Arginine is the signature residue of this site, with a run of four in one loop and more along the neighboring helices, among leucines and valines. The target is a MerR-family DNA-binding transcriptional regulator from Actinomycetes, possibly a single domain of it.

Target sequence: MAETTGLSVDTLRWYEREGLFPRVERDPNRRRRYTARHVRLLQMLVRLRRTGMPTKEVRQFSRLLGEGPSTHPERLAMLAAHRDRIVAQLAELQGDLAVLDEKVALYRQLIAQGLDCNGAPSTVTDADLDTVEF

Starting design, a 71-residue minibinder with three helices: SNEEEAFARFLLDLLDDLDDERENGASPEELAEIFHAAFNAQGFDEDFAEIALILFEDFQETDEDFFDFLQ

Here is the predicted structure of the unmutated complex.
């Protein structure tokens, strides 16, 4: 039994053999067992996760992919539910944008009139805006 | 997006390499060490890492026919 002090010796040797530090090219003679379809499937899984599908649902979807075409109805149901989730996200973002547009319009008006947020006169200039910190 | 395609190709290349190591007698623990070291070196974000872990776990549970099984 070997004790590891960070990375095992075999892991480091694998890195050296495969050229992963930093890696630019792969051996062109090595056969790959995956296809363009596998690439598209992984891209879909990433998109499902990034658009808010819970990790447990992505795991279940991945298992259904491995069980073959008989699971298409279950996969459709999961995708349809996630579509509704995305539609809700879009509505939320549209609302947030509307609020932001109101704030932008307010600040443009305050600057043009030389007023602060309470409607009192302000002496803010372009140079003063450059010194404001958040 | 290009980042999603780059991730997918990297992960599939890594799993293909690990399948060769498994065929050459690498233990599940050795495969996990290689997987985590290689993947973490890339700096992909958390969403990519979650997908990668799901696929690696499936790989470990599926013997020599992993890529055939996902057809």
């Amino acid at each position: 039994m070997a004790e590891t002090t960070g990375l095992s010796v075999d892991t480091l040797r694998w890195y050296e053999r495969e050229g992963l530090f930093p890696r630019v090219e792969r051996d062109p003679n090595r056969r790959r067992r995956y296809t363009a379809r596998h690439v598209r499937l992984l891209q879909m899984l990433v998109r499902l996760r990034r658009t808010g599908m819970p990790t447990k649902e992505v795991r279940q979807f991945s298992r259904l992919l491995g069980e073959g075409p008989s699971t298409h109805p279950e996969r459709l149901a999961m995708l349809a539910a996630h579509r509704d989730r995305i539609v809700a996200q879009l509505a939320e973002l549209q609302g947030d944008l509307a609020v932001l547009d109101e704030k932008v319009a307010l600040y443009r008006q305050l600057i043009a009139q030389g007023l602060d947020c309470n409607g009192a006169p302000s002496t803010v200039t372009d140079a003063d805006l450059d010194t404001v910190e958040f | 997006s290009n980042e999603e395609e780059a991730f997918a190709r990297f992960l599939l290349d890594l799993l293909d390499d690990l399948d060769d190591e498994r065929e050459n007698g690498a233990s599940p623990e050795e495969l996990a060490e290689i997987f985590h070291a290689a993947f973490n070196a890339q700096g992909f974000d958390e969403d990519f890492a979650e997908i990668a872990l799901i696929l690696f776990e499936d790989f470990q549970e599926t013997d020599e026919d992993f890529f055939d099984f996902l057809q």

Nothing here has been made or assayed, so all structures and binding effects are computed. Mutations always belong to the binder, and each trial is compared with the baseline, the best design up to that point.

## Trial 1

The D17Q, A37F, I54Q variant, modelled with the target, is seemingly a weaker binder. In helix 1, Gln17 touches target Arg26 but lacks the aspartate's salt bridges to Arg26 and Arg30. In helix 3, Gln54 loses target Val58. These losses may outweigh the packing that helix 2's Phe37 adds on target Leu7 and Phe21.

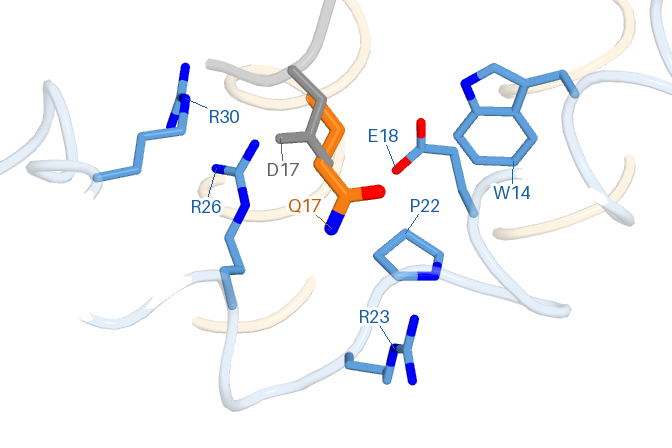
D17Q near target Arg23, Arg26 and Arg30, with the old side chain gray, the new one orange and target residues blue. Dashes in these pictures mark polar contacts in a single prediction; a bond that most other predictions lack is treated as absent in the text.

## Trial 2

For binding, A41S, E61N and L70F together are predicted to be inconsequential. Phe70, in the binder's tail, keeps target Arg37 and His38 and adds Leu41 and Leu65. Ser41 rests on target Leu20, while position 61 has no lasting contact either way. The added packing brings no evident benefit.

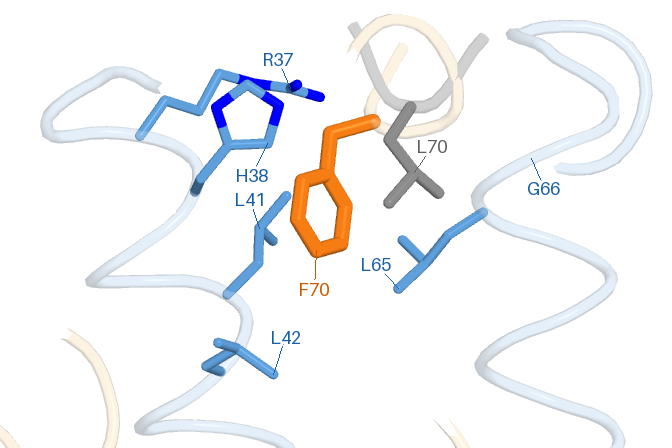
L70F beside target His38, Leu41 and Leu65.

## Trial 3

Looking at R9K, D47P and L70F, the computed verdict is neutral. Phe70 makes the same additions, but Lys9 only grazes target Val39. Pro47, in helix 3, gives up a salt bridge to target Arg49 and packing on Arg50. Gains and losses may cancel, or each may be small.

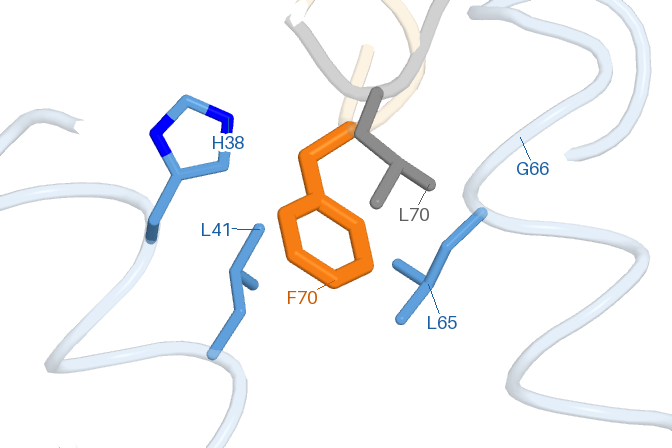
L70F with target His38, Leu41, Leu65 and Gly66.

## Trial 4

If the binder takes on A8V, I51E and F67Y, its predicted engagement is impaired. It settles in a different pose: position 8 moves from target Val39 and Leu42 to Leu41 and Ser62, and Tyr67 has no lasting contact. Glu51 leaves target Leu45 and Val46, a nonpolar patch that plausibly disfavors a charge.

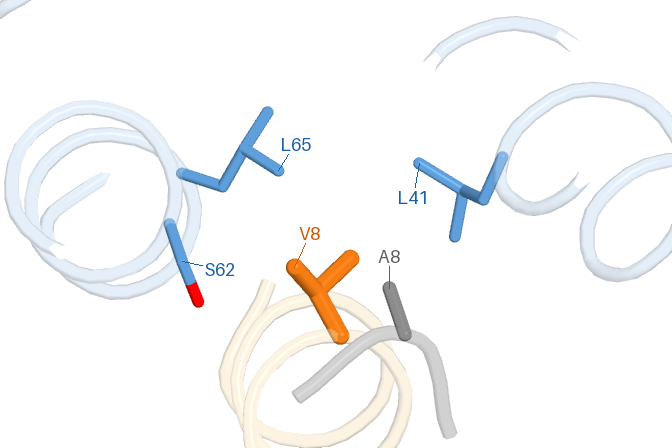
A8V near target Leu41, Ser62 and Leu65, with the designs superposed.

## Trial 5

Predicted affinity following D13L, F48N and I51Y turns out much lower, and no reliable pose emerges. Leucine cannot reproduce Asp13's salt bridge to target Arg32 or its hydrogen bond to Tyr34. The other mutations alter side chains covering target Val46, so polar and nonpolar contacts may fail together.

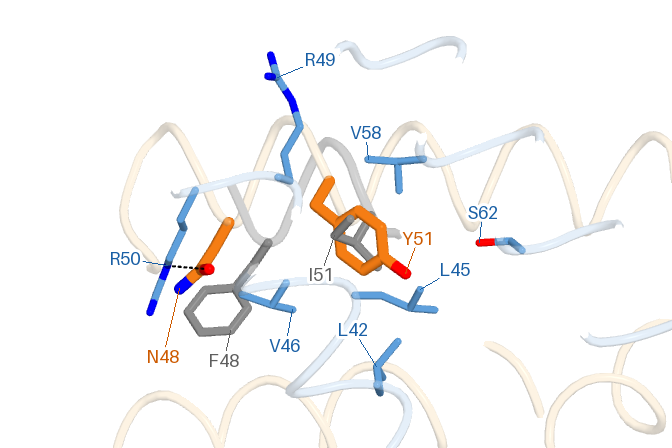
I51Y and F48N around target Leu45, Val46 and Arg50.

## Trial 6

The binder receives A8Q, D13M and E21M, and the computed outcome is a steep decline. With no dependable pose, only the old contacts offer clues. Glutamine may crowd Ala8's place against target Val39 and Leu42, and methionine removes Asp13's charge. Glu21 had lain against target Trp14.

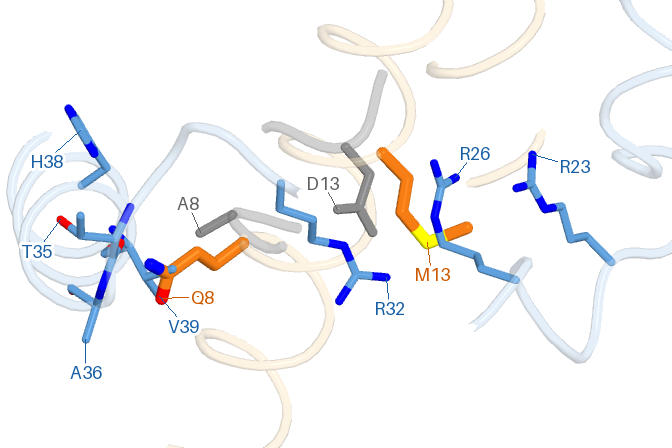
A8Q and D13M near target Arg26, Arg32 and Val39, with the designs superposed.

## Trial 7

Modelled with the target, the E50Q, I51L, I54Q variant appears a far weaker binder and cannot be placed with confidence. All three sit in helix 3. Gln50 lacks the charge that paired with target Arg49, Leu51 reshapes the side chain covering Leu45 and Val46, and Gln54 is polar where isoleucine met Val58. Even conservative changes may add up here.

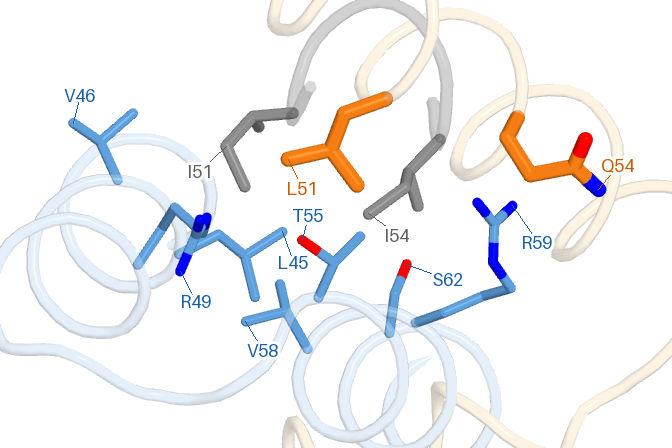
I51L and I54Q near target Leu45, Val46 and Val58, with the designs superposed.

## Trial 8

E4D, D16S and F48A are predicted to be of little consequence for binding. Asp4 keeps its salt bridge to target Arg50 but loses Arg47 and Val46. Ser16 touches target Arg33 without the former salt bridges, and Ala48 no longer reaches Val46 or Arg50. These contacts seem dispensable.

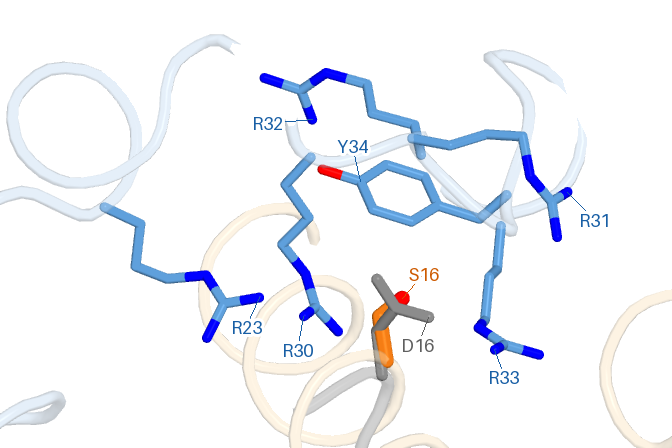
D16S beside the target loop from Arg30 to Tyr34.

## Trial 9

For L12A, I51R and L55M, the computed verdict is unfavorable. Leu12 had nestled among target Tyr34, His38, Val39 and Leu42. In the altered pose, Ala12 meets Ser62 and Arg63 instead, Met55 touches Leu42 and Gln43, and Arg51 finds no stable partner. Losing nonpolar anchors could explain the shift.

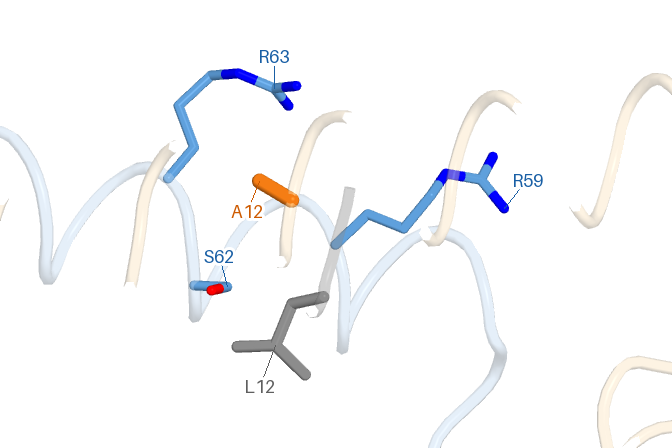
L12A near target Arg59, Ser62 and Arg63, with the designs superposed.

## Trial 10

With A8R, E21N and A41K, engagement is expected to be severely impaired, and no trustworthy pose appears. Arginine is bulky for Ala8's spot on target Val39 and Leu42. Asn21 replaces the glutamate at target Trp14, and Lys41 an alanine that brushed Phe21. All three make the binder less negative, which may suit this basic surface poorly.

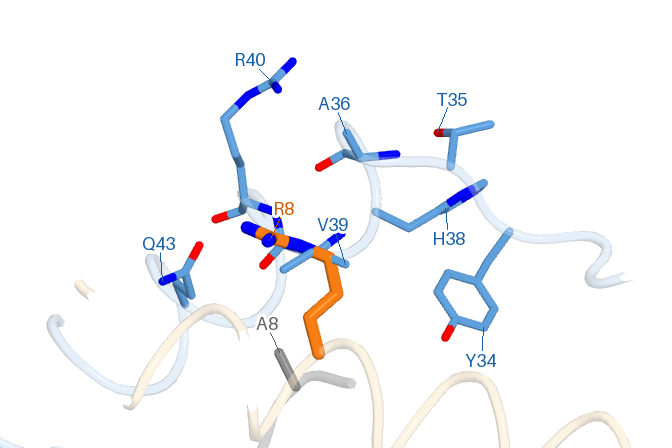
A8R near target His38, Val39 and Arg40, with the designs superposed.

## Trial 11

After D19Q, E21L and E50D, predicted affinity is higher. Leu21 keeps the packing on target Trp14 and removes a negative charge near Glu18, a plausible source of the gain, though not an isolated one. Gln19 still touches target Arg33 without a salt bridge. Asp50 keeps the bridge to target Arg49 but loses the hydrogen bond to Thr55. All three enter the baseline.

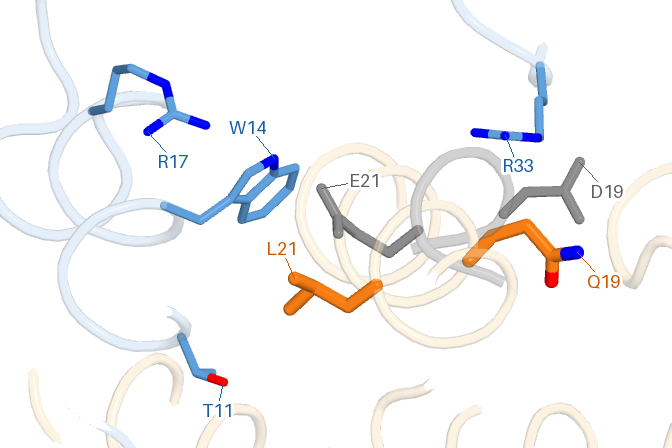
E21L and D19Q with target Trp14 and Arg33.

## Trial 12

The binder takes N24E, A38R and D58L, and the modelled outcome is an improvement. In helix 3, Leu58 packs against target Ser62, replacing a hydrogen bond there and a salt bridge to Arg63. Nearby, binder Leu55 gains target Leu45, so the helix may sit more snugly. Glu24 and Arg38 make no lasting contact, leaving their share unclear. All three are carried forward.

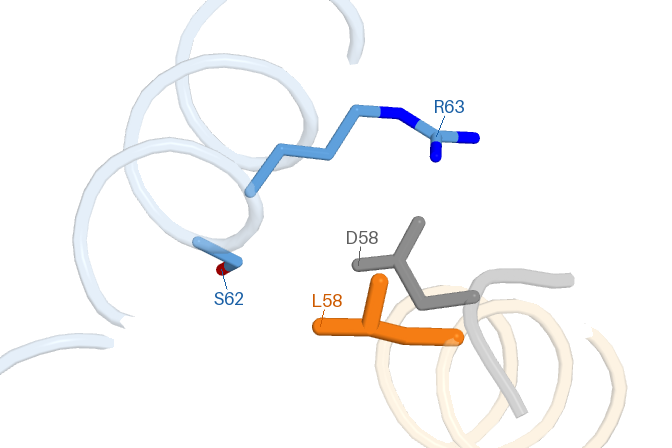
D58L beside target Ser62 and Arg63.

## Trial 13

The R9Y, D16S, F48M variant seems no different as a binder in the model. Tyr9 adds packing on target Tyr34, while Met48 keeps Val46 but loses Arg50. Ser16 gives up its salt bridge and hydrogen bonds to target Arg33, which pairs with binder Asp65 instead, perhaps compensating.

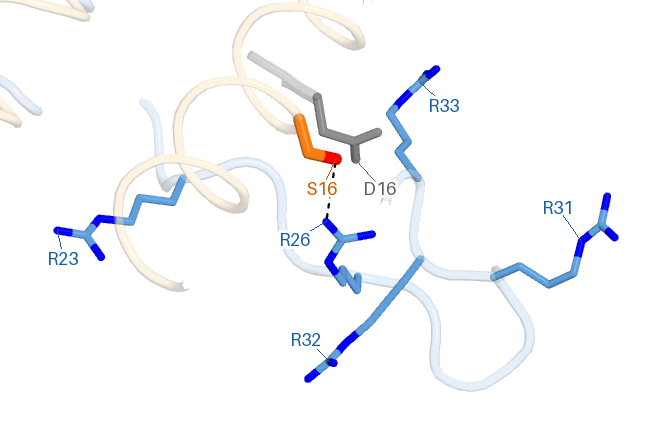
D16S near target Arg31, Arg32 and Arg33.

## Trial 14

D16S, H36R and L55M are computed to be inconsequential for binding. Binder Asp65 again picks up target Arg33 as Ser16 loses its polar links. Met55 covers target Leu42 and Leu45 as leucine did, suggesting that either nonpolar chain fits. Position 36 has no consistent partner before or after.

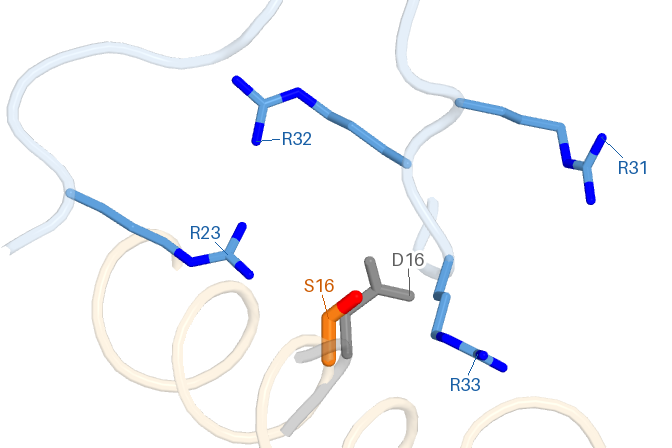
D16S with target Arg23, Arg32 and Arg33.

## Trial 15

Looking at E33I, F67Y and F69T, the predicted verdict is unfavorable. In the tail, Tyr67 keeps target Arg33, Tyr34 and His38, and Thr69 stays on Gly66. Ile33, in helix 2, gains target Leu7, while binder Asp50 loses Thr55. The contacts do not readily explain the decline.

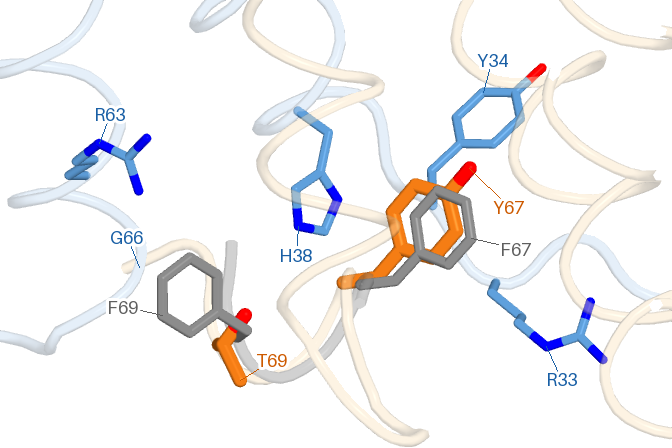
F67Y and F69T near target Tyr34, His38 and Gly66.

## Trial 16

If the binder takes on L11E, R38S and F48M, engagement is predicted to be preserved. Glu11 still packs on target Leu42, perhaps through its methylene groups. Met48 retains target Val46, and Ser38 only skims Phe21. Binder Glu3 and Asp17 lose salt bridges to target Arg50 and Arg30 without evident cost.

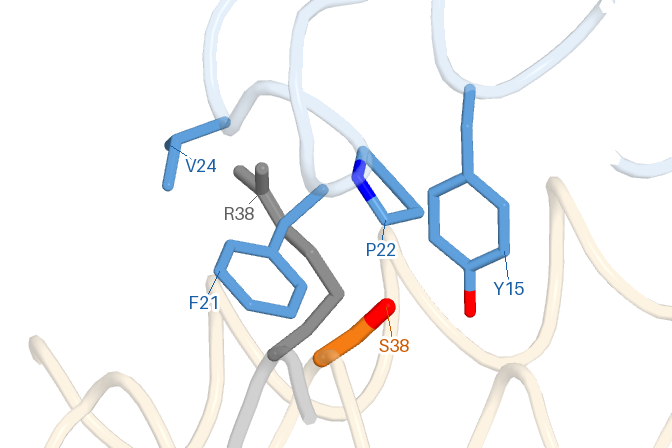
R38S near target Tyr15 and Phe21.

## What the predictions favor

The best design comes from trial 12 and carries D19Q, E21L, N24E, A38R, E50D and D58L. It is predicted to bind far better than the start, with a confidently modelled interface.

Final sequence: SNEEEAFARFLLDLLDDLQDLREEGASPEELAEIFHARFNAQGFDEDFADIALILFELFQETDEDFFDFLQ

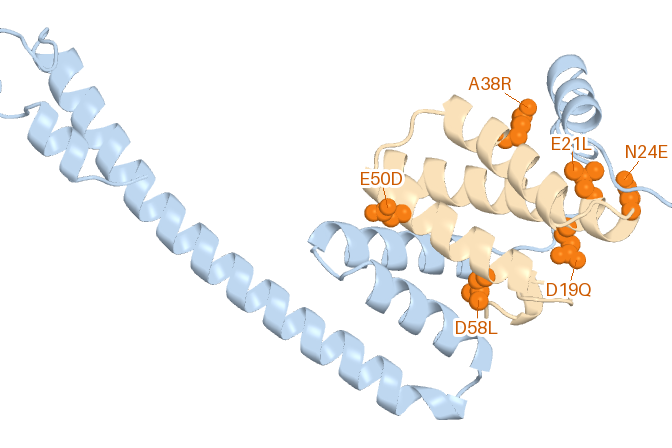
The final complex, with the target pale blue, the binder pale orange and side chains that differ from the start as orange spheres.

The predictions favor a nonpolar center bordered by acids, although no mutation is tried alone. Binder Ala8, Leu12, Ile51, Ile54 and Leu55 cover target Val39, Leu42, Leu45, Val46 and Val58, and binder Phe67 rests on Tyr34 and His38. Position 8 appears to need a small side chain, 12 a larger aliphatic one, and 51 and 54 isoleucine. Leucines at 21 and 58 each belong to an improved design.

Around that center, the models favor acids at binder positions 13 and 17 for target Arg26, Arg30 and Arg32, and at 50 for Arg49. Positions 9, 11, 16, 48 and 70 tolerate the substitutions tried. The changes to avoid are those seen only in designs predicted to bind worse: enlarging Ala8, shrinking Leu12, neutralizing Asp13, Asp17 or position 50, replacing Ile51 or Ile54, and putting tyrosine at 67.